# Fitting a minibinder to an InsH transposase domain

A lone phenylalanine lies among the leucines and isoleucines of this site, the only aromatic residue on a mostly helical surface that also carries charged and polar side chains. The target is the transposase InsH N-terminal domain-containing protein of a SAR324 cluster bacterium, and the binder has 87 residues.

Target: MKGKSPDSSQTSFLLMNGLCEQLNPRHSIYQLSKIIDWESLENDFTRLYSRRGRPAKPVRLMISLLLLKQLHDLSDDQVVEGWIENPYWQLLSGEHELQWSAPVASSDLTHFRKSVLVKRVPRVS

Starting binder: SSLEEILDKFSDDDLKELVKRVSKSDDKEKVIQEIMEHLKDFSPNELVFLFLYVSMTNDDPFVKEIFVVVFKKLMKKHREEKEKEEQ

Co-folded model of the target and the binder:
């Protein structure tokens, strides 16, 4: 009877541990990711999204990058670069495993921001 | 509440009045508490939307700083309430 290799089983177990299991659940960004209702928030932002024919990137990712940008007073380039280096920012964005590369070009973030702000300016008092 | 209702509640005129009051105030904490009282019943999702909207439509660094503080305080309260419910 052949058992599975202990090294193979240990490797499979480690690969099944996602960001949420490896990160500190008391971290402020971790907790922020848990109190937001992402499905509802994504639906709200998708209604405002005016770009035709291109669900190019997940809405949760774009919302998360905008949040992080404003919370840390960063440029679009800086928040994308910081995202690569910060597993808590990746968790907030909906990633289950650590990512090695930029999730979007910074211009995608600019386009998303402009697309969701398309509305008439209120003219009453 | 809908996103349209949130946007109507926080119009450009409301933001201009907030910025003017904050710019002239020597009491930053009073302005923060006033805004927190207006937003106390907002859900986490409504706070995210409002925070992003204000941040993207206003260039005044002081207004942005105030809303960062308000956002962090209100989201901390929501976290604490969720922890209490789980006990």
């Amino acid at each position: 009877m052949k058992g599975k290799s202990p090294d193979s089983s240990q490797t499979s177990f480690l690969l099944m541990n996602g960001l949420c299991e490896q990160l500190n659940p008391r971290h402020s960004i971790y907790q922020l990711s848990k109190i937001i209702d992402w499905e509802s928030l994504e639906n709200d932002f998708t209604r405002l999204y005016s770009r035709r024919g291109r669900p190019a990137k997940p809405v949760r990712l774009m919302i998360s990058l905008l949040l992080l940008k404003q919370l840390h007073d960063l440029s679009d380039d800086q928040v994308v670069e910081g995202w690569i280096e910060n597993p808590y920012w990746q968790l907030l964005s909906g990633e289950h495993e650590l990512q090695w590369s930029a999730p979007v070009a910074s211009s995608d973030l600019t386009h998303f921001r402009k697309s969701v702000l398309v509305k008439r300016v209120p003219r009453v008092s | 509440s809908s996103l349209e209702e949130i946007l109507d509640k926080f119009s450009d005129d409301d933001l201009k009045e907030l910025v003017k009051r904050v710019s002239k105030s020597d009491d930053k904490e009073k302005v923060i508490q006033e805004i927190m009282e207006h937003l106390k019943d907002f859900s986490p999702n409504e706070l995210v939307f409002l925070f992003l909207y204000v941040s993207m439509t206003n260039d005044d660094p002081f207004v942005k700083e105030i809303f960062v503080v308000v956002f962090k305080k209100l989201m901390k309260k929501h976290r604490e309430e969720k922890e209490k419910e789980e006990q």

The structures are computed, and the effect of each sequence change is inferred from those predictions rather than measured.

The binder's fourth helix lies across that phenylalanine, F45, and the target's nearby leucines. Its fifth helix reaches target Q31 to I35, and its first meets target D44 and L48. All substitutions are in the binder, and each mutant is compared with the working design, the best so far.

## The central helix and its flanks

Do L52H and M75G compromise recognition of the target? Yes, predicted recognition is severely compromised. Binder L52 nestles against target F45, L66 and L67. Histidine keeps those neighbours and hydrogen bonds to the backbone of target I63 and L67, but a polar ring probably suits this oily patch poorly. Glycine at 75 gives up methionine's hold on target L32 and I35 and may also loosen its helix, so either substitution could be responsible.

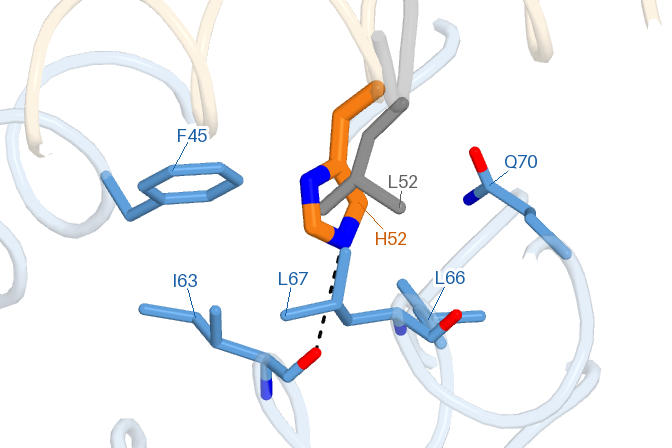
L52H beside target F45, I63, L66 and L67, with the old side chain gray, the new one orange and target residues blue. Here and below, any dashes link polar atoms that lie close in one sampled model; the text follows the consensus of the predictions, so the two can differ.

Do E4N, N45F and F49L weaken the interaction? Yes, the modelled interaction weakens. Binder N45 hydrogen bonds to the backbone of target D37, whereas phenylalanine lies against target S40, L41 and D44, perhaps too polar a setting for it. Leucine at 49 keeps target F45 but loses L48, and position 4 makes no lasting contact either way. Their separate effects are unknown.

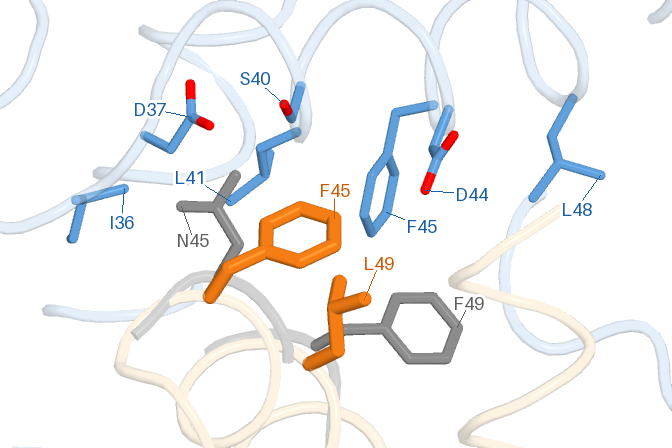
N45F and F49L near target D37, S40, L41, D44, F45 and L48.

Where does the mutant with D13M and P44Y land relative to the working design? It is predicted to be on par. Tyrosine rests on target I35, which proline only grazes, while methionine at 13 has no steady partner. Binder F71 and M75 lose target L32, so gains and losses may cancel.

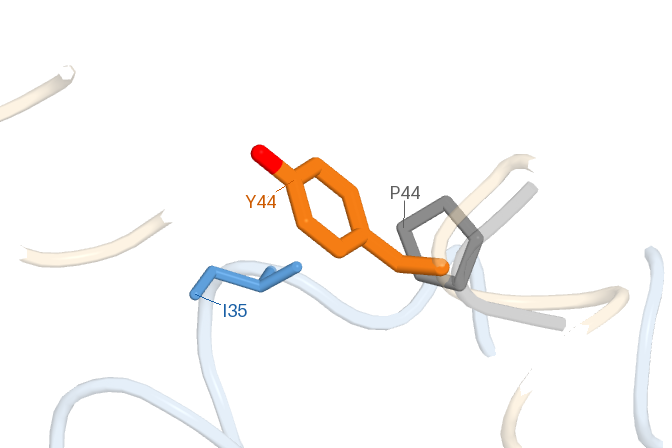
P44Y next to target I35.

## The first helix and the edges of the site

Should we expect L3G, D13F and T57V to boost binding? No, expect little change. Binder L3 leans on target D44 and L48, while glycine merely brushes D44. Neither new hydrophobic side chain, at 13 or 57, finds a partner. The leucine's packing therefore seems dispensable.

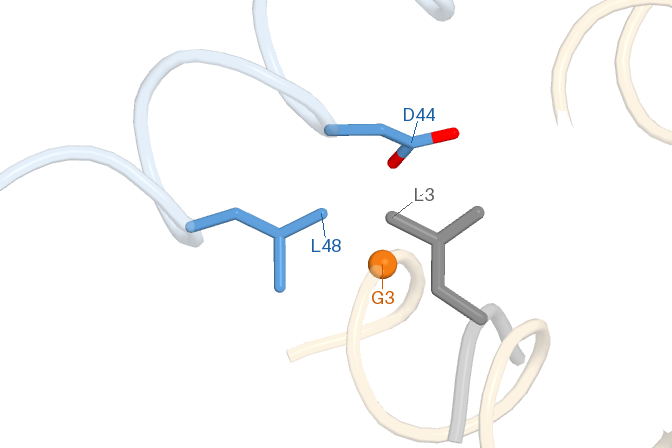
L3G beside target D44 and L48.

Do Y53A and R79K compromise recognition? No, computed recognition is essentially unaffected. Alanine at 53 touches target V121, where tyrosine has no steady contact. Lysine keeps arginine's positive charge and its place against target Q31 but loses the hydrogen bond, which apparently matters little.

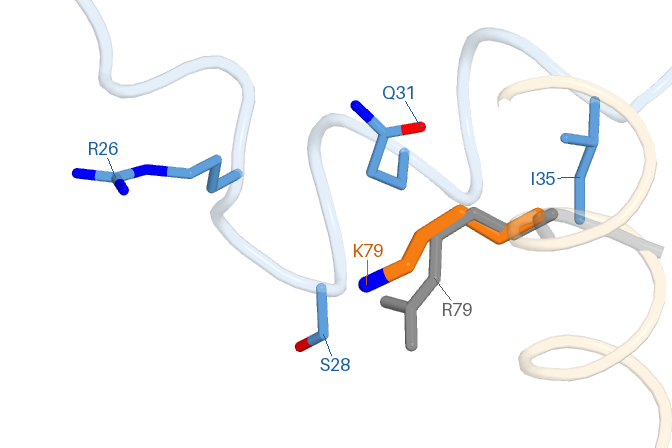
R79K near target S28, Q31 and I35.

Do D13S, F49D and Y53L weaken the interaction? No, it is predicted to hold about steady. Aspartate gives up nearly all of binder F49's packing against target F45 and L48, and neither 13 nor 53 adds a contact. The contacts do not explain this tolerance, but it argues against blaming the earlier decline on F49L alone.

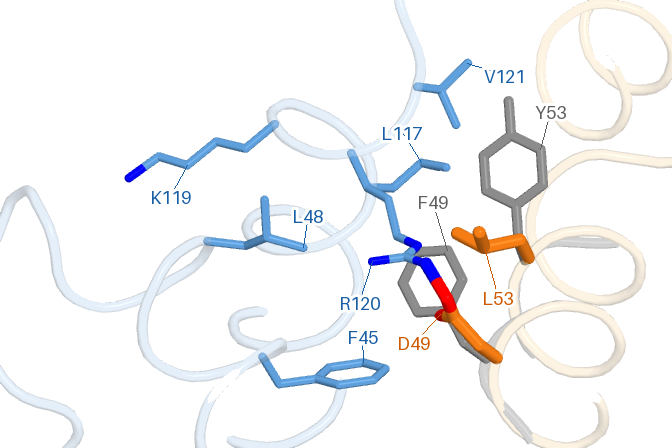
F49D and Y53L with target F45, L48 and L117 to V121.

Where do L3I, D13K and V68T place the binder? The prediction is level with the working design. Isoleucine, similar to leucine in size and character, covers the same target D44 and L48. Lysine at 13 finds no partner, and threonine at 68, like valine, only skims target Q70 and L71.

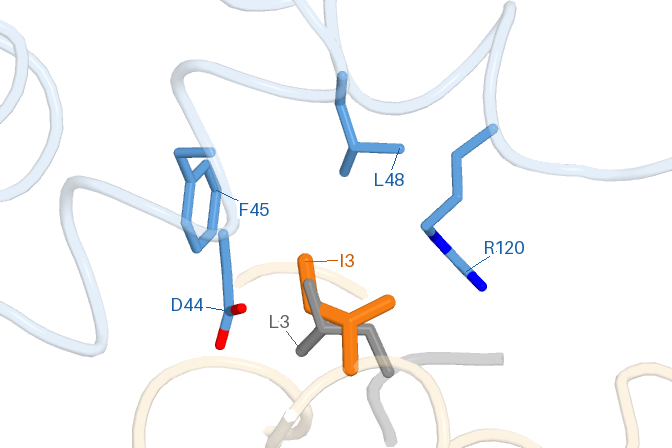
L3I alongside target D44, F45 and L48.

Should we expect L3I with D8G to boost binding? Yes, a boost is predicted, and this mutant becomes the working design. Neither new residue steadily touches the target. Binder I6 now meets target D44, while binder F71 loses target L32 and binder K82 loses its hydrogen bond to the backbone of target K34.

These contacts do not account for the gain. Glycine in the loop might let the first helix settle differently, and L3I brought no gain in the previous mutant, but D8G is never tested alone.

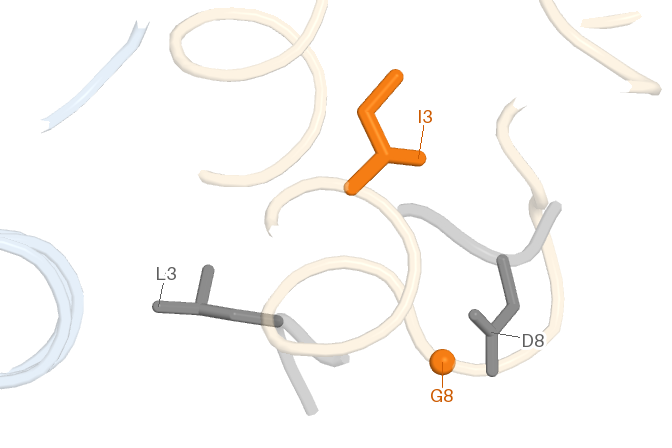
L3I and D8G, with the old binder overlaid on the new model and no target residue near enough to draw.

## Along the fourth helix and its neighbours

Do N45H, F49W and E83K compromise recognition? No, modelled recognition stays much the same. Histidine trades the hydrogen bond to target D37's backbone for one to target D44. Tryptophan also bonds to D44 and spreads over target L41, F45 and I63, while lysine at 83 loses glutamate's bond to target Q31.

Wider contact brings no net gain here. The D37 bond appears replaceable, at least by a residue that remains polar, as phenylalanine does not.

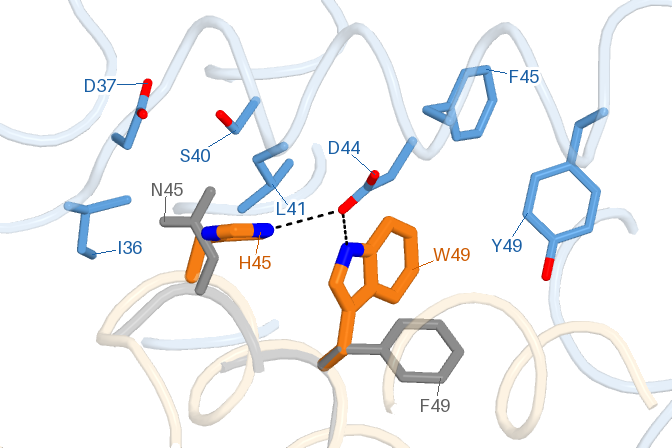
F49W and N45H among target D37, S40, L41, D44 and F45.

Do S1N, F51Y and M56T weaken the interaction? No, the computed interaction is essentially unchanged. Tyrosine preserves binder F51's contacts with target L67, Q70 and L71, and its hydroxyl allows a hydrogen bond to the Q70 backbone. The shorter threonine keeps target R113 and L117 but no longer reaches L66. Asparagine at 1 just grazes target R47.

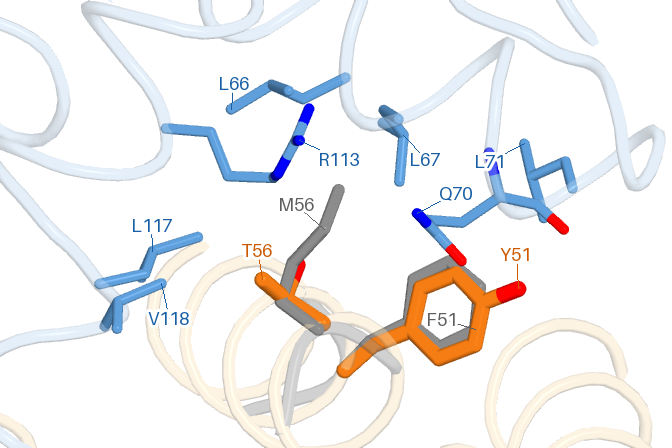
M56T and F51Y facing target L66, L67, Q70, L71, R113 and L117.

Where does the mutant with V48K, M56L and R79N land? It is predicted to fall far below the working design, and cannot be placed on the target with confidence. Binder V48 normally sits among target I36, L41 and L67, where a long, charged lysine would be hard to accommodate. That makes V48K the likeliest cause, since other substitutions at 56 and 79 are tolerated, but it is not isolated.

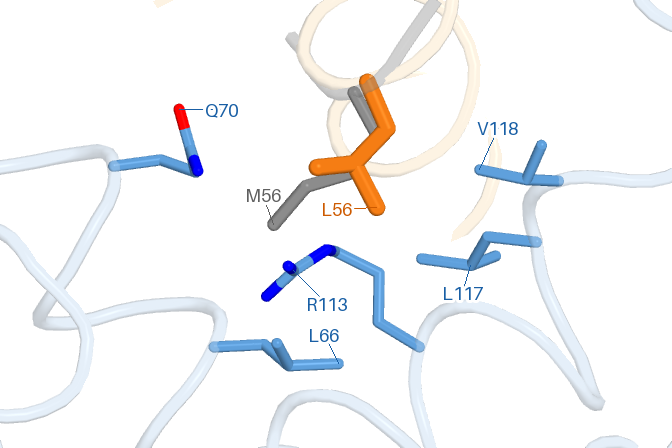
M56L, overlaid on the working design's complex, near target L66, R113 and L117.

Should we expect L52R and F71V to boost binding? No, expect a steep decline, again with no reliable model of the complex. Arginine would bring a charge to leucine's place against target F45, L66 and L67. Valine would remove much of the bulk that binder F71 sets against target L67 and L71. Either could plausibly disrupt the hydrophobic centre.

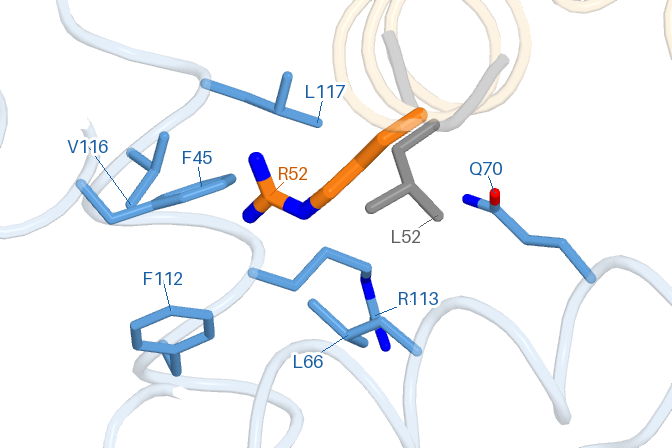
L52R with target F45, L66, R113 and L117.

## The amino terminus and the centre

Do S1N and I6L compromise recognition? No, predicted recognition is about the same. Asparagine hydrogen bonds to target D44 and R47, which serine does not. Leucine at 6 loses contact with target D44, while binder S2 and I3 pick it up. The first helix seems to have several equivalent ways of meeting this edge.

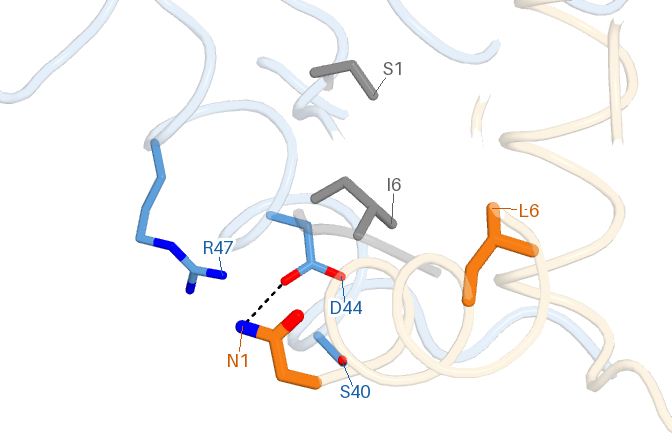
S1N and I6L near target S40, D44 and R47, with the old binder overlaid on the new model.

Do E5N, P44F and L52A weaken the interaction? Yes, the modelled interaction weakens greatly, and the binder shifts on the target. Asparagine loses binder E5's salt bridge to target R51, while phenylalanine at 44 extends from target I35 onto L32 and I36. Alanine hardly reaches target F45 and L67, probably leaving a gap where leucine sat.

Every mutant that replaces binder L52 fares far worse. This suggests that both its size and its hydrophobicity matter, although each mutant carries other substitutions.

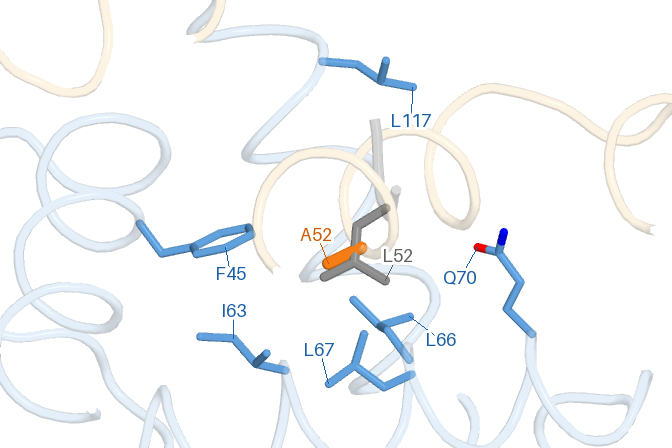
L52A opposite target F45, I63, L66 and L67.

## The two ends of the site

Where do E46Q, M56T and T57N place the binder? They are predicted to lift it above the working design, and all are carried forward. Binder T57 only brushes target L117, whereas asparagine lies against target K119 and hydrogen bonds to the backbone of L117 and K119. An amide suits such a spot, where a helix gives way to a loop and leaves backbone groups available.

Threonine at 56 exchanges target L66 for V118, and position 46 stays out of steady contact. M56T brought no gain in an earlier mutant, so T57N is the most plausible source, though the three may act together.

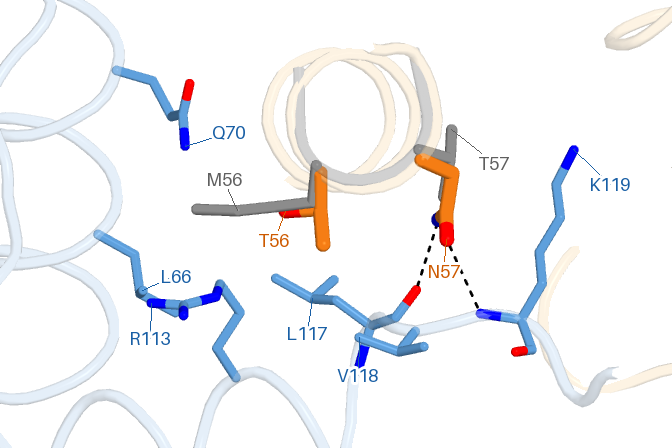
M56T and T57N beside target R113, L117, V118 and K119.

Should we expect V68T and R79V to boost binding? No, expect no real change. Position 68 still only skims target Q70 and L71. Valine at 79 keeps target Q31 and adds I35, while binder E83 hydrogen bonds to Q31. This edge appears not to need arginine's charge.

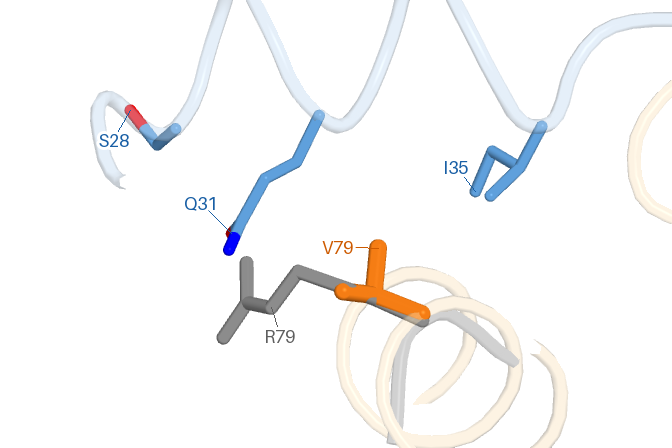
R79V near target S28, Q31 and I35.

## What this target wants

The best design carries L3I, D8G, E46Q, M56T and T57N. It is predicted to bind better than the starting binder, with a confidently modelled interface.

Final binder: SSIEEILGKFSDDDLKELVKRVSKSDDKEKVIQEIMEHLKDFSPNQLVFLFLYVSTNNDDPFVKEIFVVVFKKLMKKHREEKEKEEQ

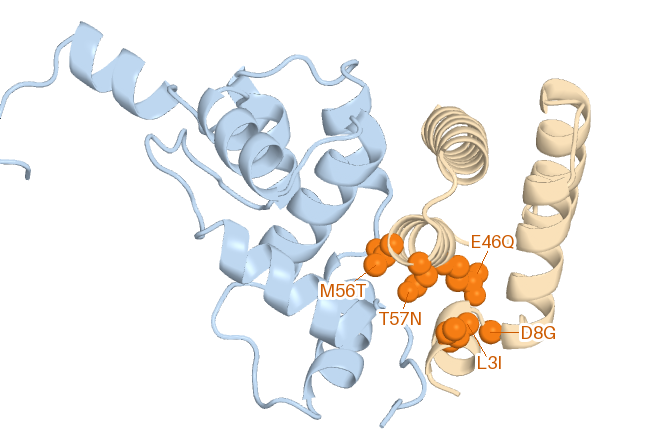
The final complex, with the target pale blue, the binder pale orange and side chains that differ from the start as orange spheres.

The predictions favor a hydrophobic centre, with binder L52 against target F45, L66 and L67, and a compact nonpolar residue such as binder V48 among target I36, L41 and L67. Around these, they support keeping an aromatic ring at binder 51, along with binder F71 and M75, to cover target L71, L32 and I35. The evidence is strongest for position 52, though every assignment rests on combined substitutions.

At the borders they favor polar side chains: asparagine or histidine at binder 45, near target D37 and D44, and asparagine at 57, beside T56, to meet the backbone of target L117 and K119. Binder positions 3, 13, 49, 53 and 79 accept varied side chains, and extra contacts alone often bring no predicted gain.

The changes to avoid, by these predictions, are a charge at binder 48, a polar, charged or tiny residue at 52 and, less certainly, phenylalanine at 45 or a loss of bulk at 71 and 75.